The target is a DUF6088 family protein from Bacteroides.

Target sequence: MGANSSYKAMYDIVEHAKEGTIFIPDDFTTCGTPDAVRSGLSRLCRNGKLCRFAKGIYYIPTYDKWDGTQREPSLDAIALKIAQRDNARVIPTGAYALNKLGLSTQSGGKE

Starting nanobody, numbered sequentially along the chain: DVQLQASGGGSVQAGGSLRLSCVASQNLSSFLAIGWYRQVPGSQRERVALIFGDQIIMAGSVEGRFTISRDNAKNSIYLQMNNLKPEDSAVYYCRAKSSSTYWGQGTQVTVSS

Structure prediction before any mutation:
């Protein structure tokens, strides 16, 4: 999949997401290589489709209807996104099934 | 609960410098994020500088002029503000985020042209 195809796939995802949606590179792993995703995120920022909050954290800008000022995403939302990424990285697809079985059979300690 | 005490505001001529301090009642490592926001009357509070995990995030309008730093032993963060401009005039607030959000009291910065 070429760099333009990766960008088009990423653009489509972002275009159909709601304002204020937070994105991380992990959201685009199906669109291309890590380098293609990084370049695509940079291009989306240059085109005004995304704003960069921090390294590896992006969002669709929202604007106040009354005064037109841009709203930053909440730290709560960003914290949740990071926690979700970290859980997904620790529990791969195959490990998800094993963890679910472990939680079902691990009644001692915490439940 | 978490307390944040901000200080260091004042009046200064354009081109001048000020240093803001914020002392937290807990170790700084307990926060996902801690930093500075500012508010001009009639506007929303805006991020100026934030220590977010291991990253420092500066607003574009202050990049190159302001520096945020921390002293973990004193549970303190600092905002060094250089080459101040009239548009930097605002109330500056220290903010910390853990499971909850905490705000310090504001400290006024006034920059005269």
């Amino acid at each position: 999949m070429g760099a333009n195809s990766s960008y088009k796939a990423m653009y489509d995802i972002v275009e159909h997401a709601k304002e204020g949606t937070i994105f991380i590179p992990d959201d685009f792993t199906t669109c291309g290589t890590p380098d293609a995703v990084r370049s695509g995120l940079s291009r989306l920022c240059r085109n005004g489709k995304l704003c960069r909050f921090a390294k590896g954290i992006y969002y669709i800008p929202t604007y106040d209807k009354w005064d037109g000022t841009q709203r930053e995403p909440s730290l709560d939302a960003i914290a949740l996104k990071i926690a979700q990424r970290d859980n997904a990285r620790v529990i791969p697809t195959g490990a998800y099934a094993l963890n679910k079985l472990g939680l079902s059979t691990q009644s001692g300690g915490k439940e | 609960d978490v307390q944040l005490q901000a200080s260091g505001g004042g009046s200064v001529q354009a081109g001048g410098s000020l240093r803001l301090s914020c002392v937290a009642s807990q170790n700084l490592s307990s926060f996902l994020a801690i930093g500075w926001y500012r508010q001009v009357p009639g506007s929303q509070r805006e991020r100026v500088a934030l220590i977010f995990g291991d990253q420092i995030i500066m607003a574009g309008s202050v990049e190159g002029r302001f520096t945020i730093s921390r002293d973990n032993a004193k549970n303190s963060i600092y905002l060094q503000m250089n080459n101040l401009k009239p548009e930097d005039s605002a109330v500056y607030y220290c903010r910390a985020k853990s499971s909850s959000t905490y705000w310090g009291q504001g400290t006024q910065v006034t920059v005269s042209s």

All structures and outcomes here are computed predictions, assessed at the binding interface rather than measured.

## Trial 1: L32E

Q: The binder's Leu32, in CDR1, rests against target Ala79. What does L32E do?

A: It is predicted to weaken binding. The variant has no reliable pose, but a carboxylate is probably a poor partner for alanine's nonpolar methyl group.

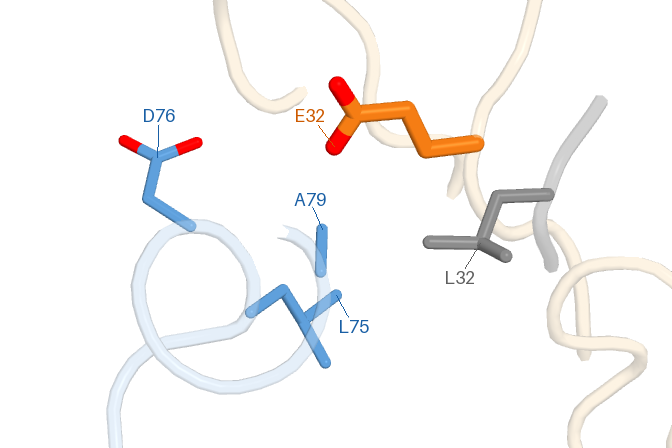
L32E near target Leu75, Asp76 and Ala79, with the old side chain gray, the new one orange and target residues blue. Dashes in these pictures mark polar contacts in a single prediction; the text counts only contacts that most of the models share.

## Trial 2: F52Y

Q: Phe52 in CDR2 contacts target Phe53, Leu75, Ile78 and Ile82. How does F52Y fare?

A: Predicted affinity is lower, and the binder's placement becomes uncertain. Tyrosine's added hydroxyl may lose its water without finding a hydrogen-bond partner among these hydrophobic side chains.

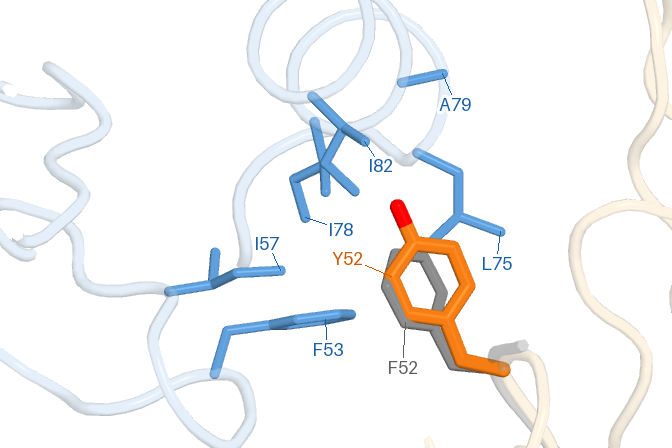
F52Y overlaid on the baseline pose, by target Phe53, Leu75, Ile78 and Ile82.

## Trial 3: L50V

Q: Leu50 in CDR2 touches Leu75 on a target helix. What follows from L50V?

A: The variant is less likely to bind, by the model, and yields no dependable contacts. Valine is still hydrophobic but may be too short to reach that leucine.

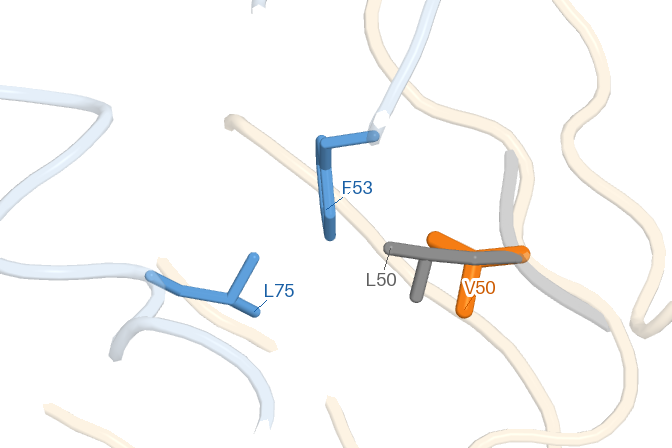
L50V overlaid on the baseline pose, by target Phe53 and Leu75.

## Trial 4: Q55F

Q: Gln55 in CDR2 lies against Lys55 in a target loop and hydrogen-bonds to its backbone. What is the effect of Q55F?

A: It is expected to hurt. No clear pose emerges, but phenylalanine's side chain cannot make that hydrogen bond, a plausible cost.

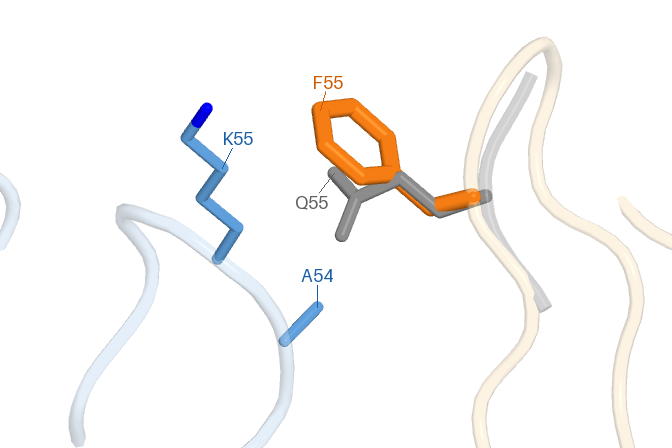
Q55F overlaid on the baseline pose, by target Ala54 and Lys55.

## Trial 5: I57L

Q: The binder's Ile57, in CDR2, meets Phe53 and Ala54 on a target strand. How does I57L compare?

A: It is predicted to strengthen binding and becomes the baseline. Leu57 touches the same residues, so the contacts alone do not explain the gain. Moving the side chain's branch outward may improve the fit.

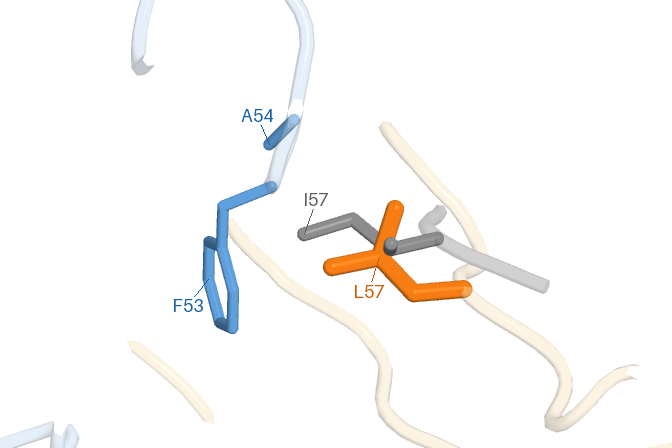
I57L beside target Phe53 and Ala54.

## Trial 6: L32E

Q: With I57L in place, binder Leu32 still contacts target Ala79. What does L32E do here?

A: Predicted affinity is far lower, with no trustworthy pose. As before, the likely cost is placing a charge against a nonpolar surface.

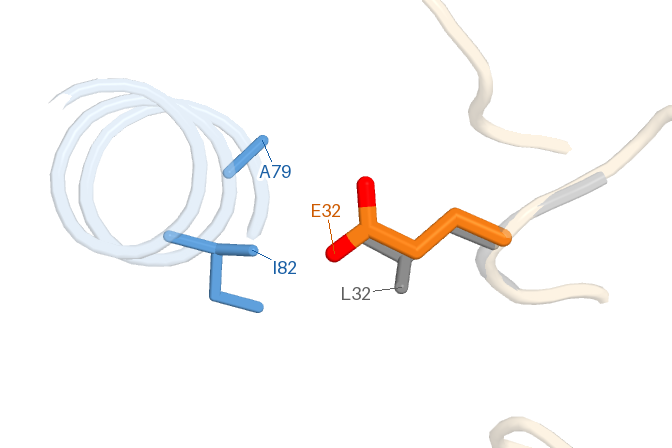
L32E overlaid on the baseline pose, by target Ala79 and Ile82.

## Trial 7: Q55D

Q: Binder Gln55 now touches target Ala54 and Lys55, hydrogen-bonding to the latter's backbone. What happens with Q55D?

A: Predicted affinity is about the same, so the baseline keeps Gln55. Asp55 retains the hydrogen bond and the Ala54 contact and forms a salt bridge with target Arg52. In CDR3, Arg95 gains a salt bridge with target Asp76, and Lys97 shifts its packing from that aspartate to target Ala79. Binder Leu57 loses contact with target Ala54. The gains and losses may cancel.

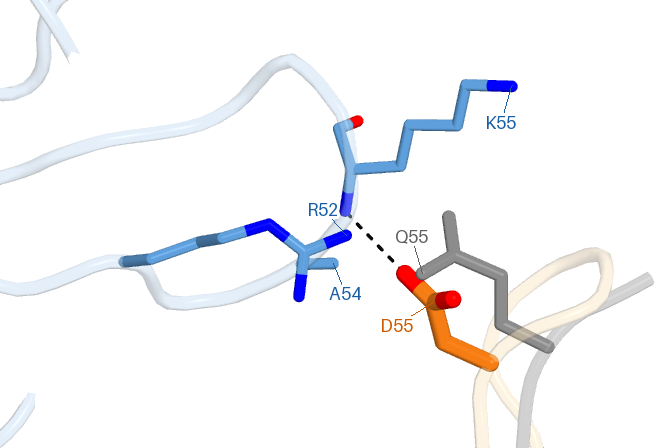
Q55D beside target Arg52, Ala54 and Lys55.

## Trial 8: F52M

Q: In the baseline, binder Phe52 sits among target Phe53, Ala54, Ile57, Leu75 and Ile78. How does F52M fare?

A: The variant is expected to be a much weaker binder and cannot be placed reliably. Methionine is nonpolar but flexible, which suggests that this site needs a defined shape as well as hydrophobicity.

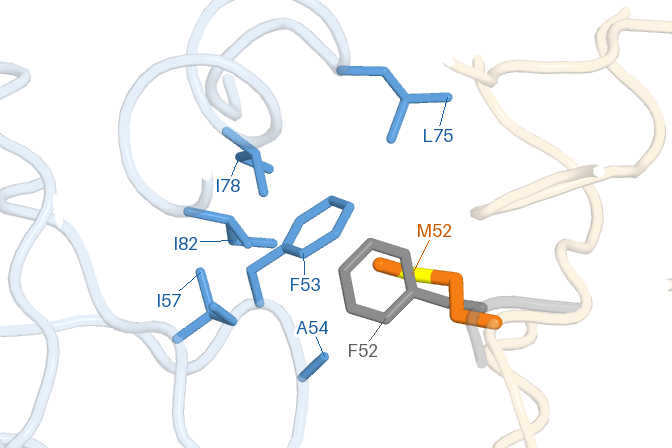
F52M overlaid on the baseline pose, by target Phe53, Ile57, Leu75 and Ile78.

## Trial 9: Q55Y

Q: Binder Gln55 contacts target Ala54 and Lys55, including the backbone hydrogen bond. What does Q55Y do?

A: It is predicted to weaken binding greatly, leaving the pose unresolved. Together with Q55F, this suggests that a bulky ring fits poorly beside the target loop, even when it carries a hydroxyl.

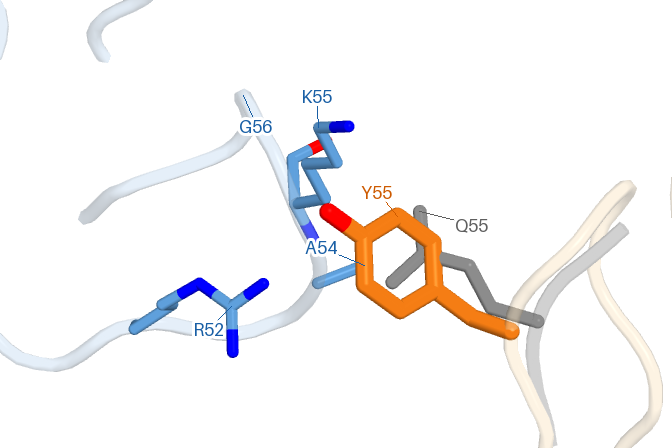
Q55Y overlaid on the baseline pose, by target Arg52, Ala54, Lys55 and Gly56.

## Trial 10: L50R

Q: Binder Leu50 leans on target Leu75. What comes of L50R?

A: By the model, the variant is far less likely to bind and has no settled pose. A long, charged side chain probably disrupts the hydrophobic contact between the leucines.

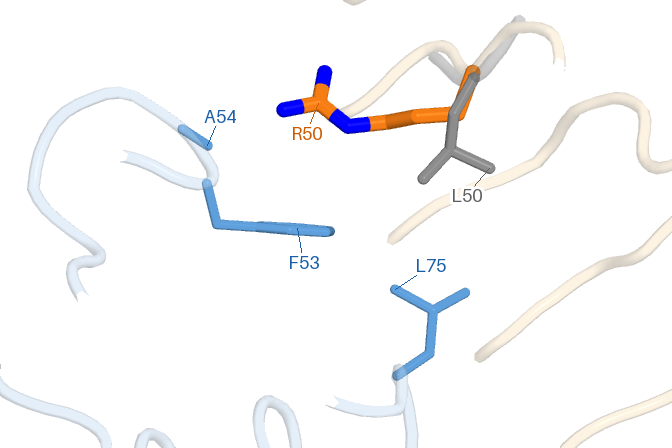
L50R overlaid on the baseline pose, by target Phe53, Ala54 and Leu75.

## Trial 11: L32S

Q: Binder Leu32 lies against target Ala79. How does L32S compare?

A: It is expected to hurt badly, and the new contacts are uncertain. Serine is small, polar and uncharged, so losing leucine's nonpolar bulk appears costly even without adding a charge.

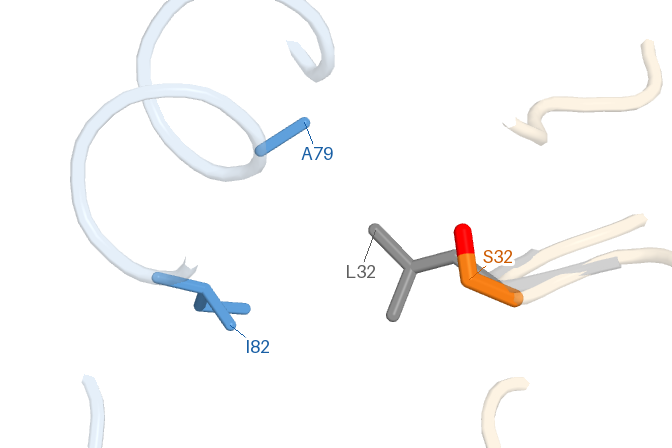
L32S overlaid on the baseline pose, by target Ala79 and Ile82.

## Trial 12: A33V

Q: Ala33 in CDR1 only grazes target Leu75. What is the effect of A33V?

A: Predicted affinity is much lower, and no convincing complex emerges. So slight a contact does not explain this. Valine may crowd the target or neighbouring binder side chains.

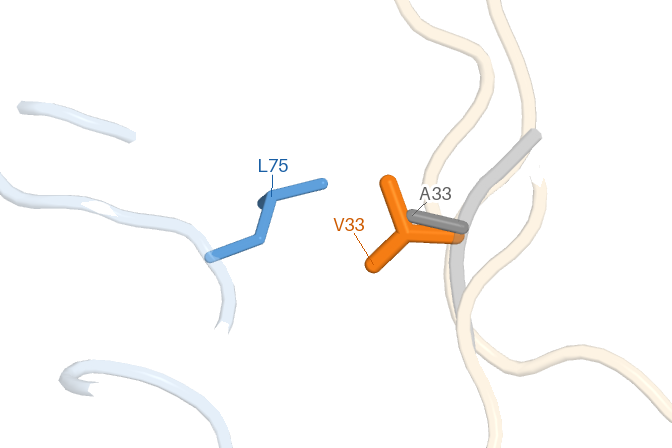
A33V overlaid on the baseline pose, by target Leu75.

## Trial 13: L32P

Q: What happens when L32P replaces the binder leucine that contacts target Ala79?

A: The result is expected to be a far weaker binder, with no reliable placement. Proline lacks leucine's reach and restricts the backbone, so it may both lose the contact and distort CDR1.

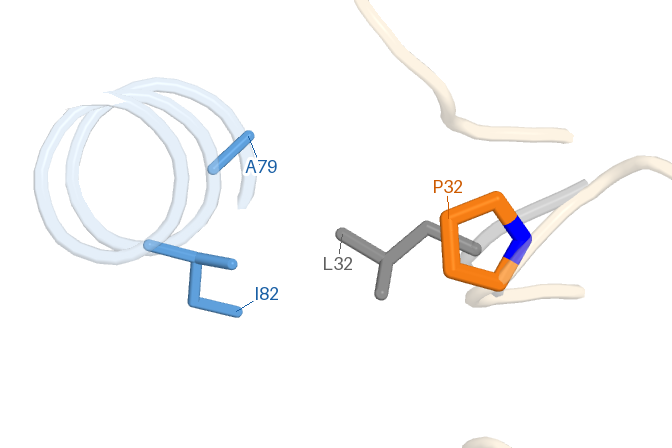
L32P overlaid on the baseline pose, by target Ala79 and Ile82.

## Trial 14: F52Y

Q: Binder Phe52 touches target Phe53, Ala54, Ile57, Leu75 and Ile78. What does F52Y do in the baseline carrying I57L?

A: It is predicted to weaken binding sharply. The pose is again uncertain, and a hydroxyl in a nonpolar patch remains the likely problem.

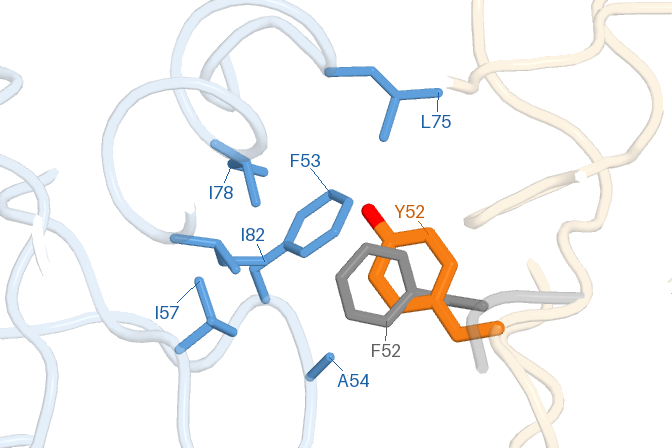
F52Y overlaid on the baseline pose, by target Phe53, Ile57, Leu75 and Ile78.

## Trial 15: F52I

Q: Binder Phe52 spans target Phe53, Ala54 and Ile57 in the strands and the helical Leu75 and Ile78. How does F52I fare?

A: Predicted affinity is higher, and F52I joins I57L in the baseline. The pose shifts, setting Ile52 against target Ile78, Ala79 and Ile82. Binder Leu32 gains contact with target Asp76, and framework Arg47 now lies against target Phe53 and hydrogen-bonds to its backbone. Binder Gln55 leaves target Lys55, and binder Lys97 loses contact with target Leu75. A compact, branched hydrophobe may let the nanobody settle against the helix in a way that the rings and methionine do not.

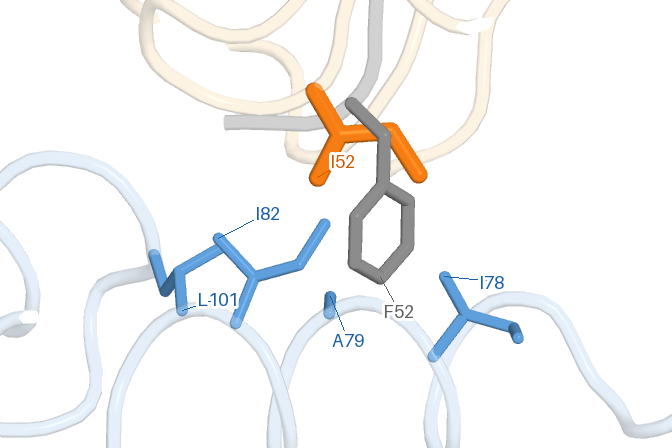
F52I with the old binder overlaid on the new pose, by target Ile78, Ala79, Ile82 and Leu101.

## Trial 16: Q55D

Q: In the shifted pose, binder Gln55 touches target Ile82 and hydrogen-bonds to target Arg85. What does Q55D do now?

A: It is expected to help and is carried into the baseline. Asp55 keeps the Ile82 contact and forms a salt bridge with Arg85. The same substitution makes little difference in trial 7, so its value probably depends on the pose, which now lets a charge pair replace a neutral side chain's hydrogen bond.

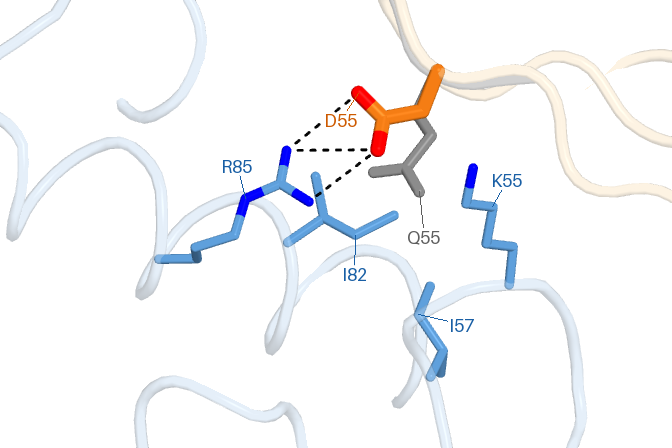
Q55D beside target Lys55, Ile57, Ile82 and Arg85.

## Trial 17: L57D

Q: Binder Leu57 now contacts target Phe53, Ala54, Ile57 and Ile82. What follows from L57D?

A: The variant is much less likely to bind, by the model, and its pose is undetermined. Aspartate here would face nonpolar side chains, probably sacrificing packing and burying an unpaired charge.

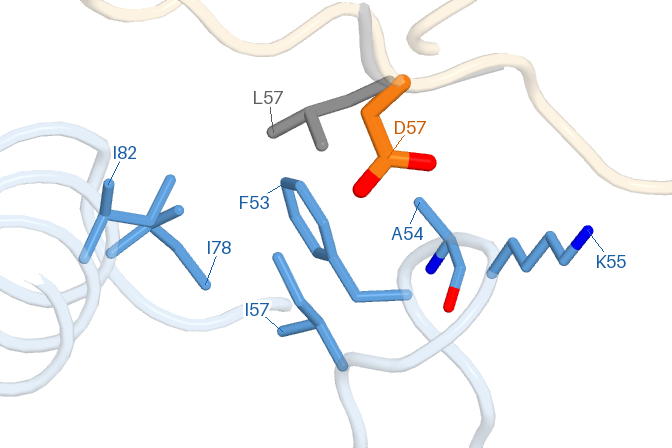
L57D overlaid on the baseline pose, by target Phe53, Ala54, Ile57 and Ile82.

## Trial 18: L50A

Q: Binder Leu50 still rests on target Leu75. How does L50A compare?

A: Predicted affinity is far lower, with no dependable pose. Like valine, alanine probably falls short of the target leucine and leaves a gap.

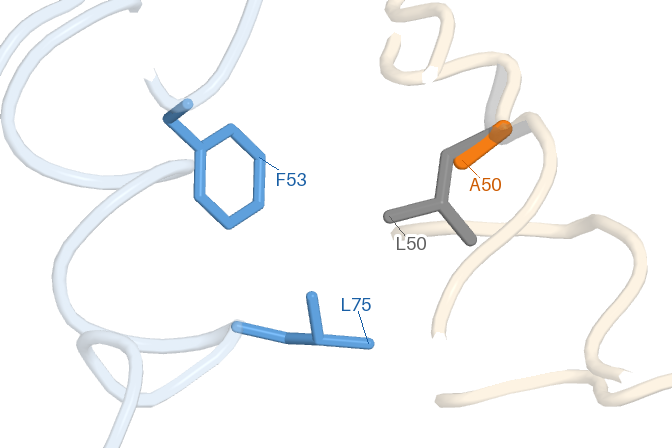
L50A overlaid on the baseline pose, by target Phe53 and Leu75.

## The resulting design

The best design is F52I+Q55D+L57, with that leucine coming from I57L, and its predicted affinity is far higher than the starting nanobody's.

Final sequence: DVQLQASGGGSVQAGGSLRLSCVASQNLSSFLAIGWYRQVPGSQRERVALIIGDDILMAGSVEGRFTISRDNAKNSIYLQMNNLKPEDSAVYYCRAKSSSTYWGQGTQVTVSS

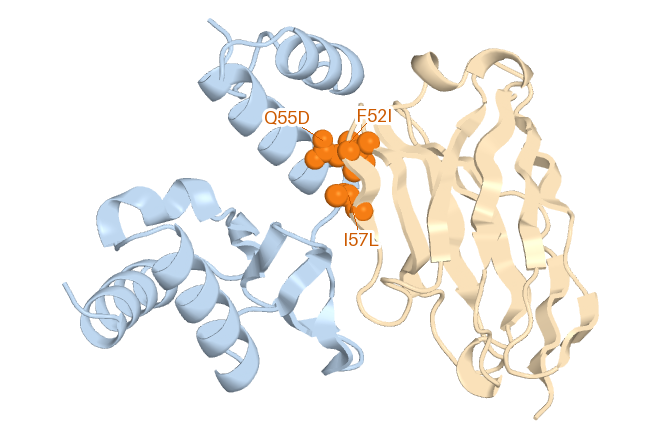
The final complex, with the target pale blue, the binder pale orange and the side chains changed by F52I+Q55D+I57L as orange spheres.

## What this target wants

The predictions favor a hydrophobic centre covering target Phe53, Ala54, Ile57, Leu75, Ala79 and Ile82. On the binder, that means leucine at positions 32, 50 and 57, isoleucine at 52 and a small alanine at 33.

Around this centre they favor complementary charges. In the final model, binder Asp55 pairs with target Arg85, binder Arg47 with target Glu72, binder Glu63 with target Arg52, and binder Lys97 with target Asp76. Binder Arg95 and Lys97 also lie against target Leu75. Of these positions, only 55 is tested by substitution, and its benefit appears only after the pose shifts.

The predictions disfavor charge at binder positions 32, 50 and 57, serine or proline at 32, valine at 33, shorter side chains at 50, tyrosine or methionine at 52, and, at least in the earlier pose, aromatic rings at 55.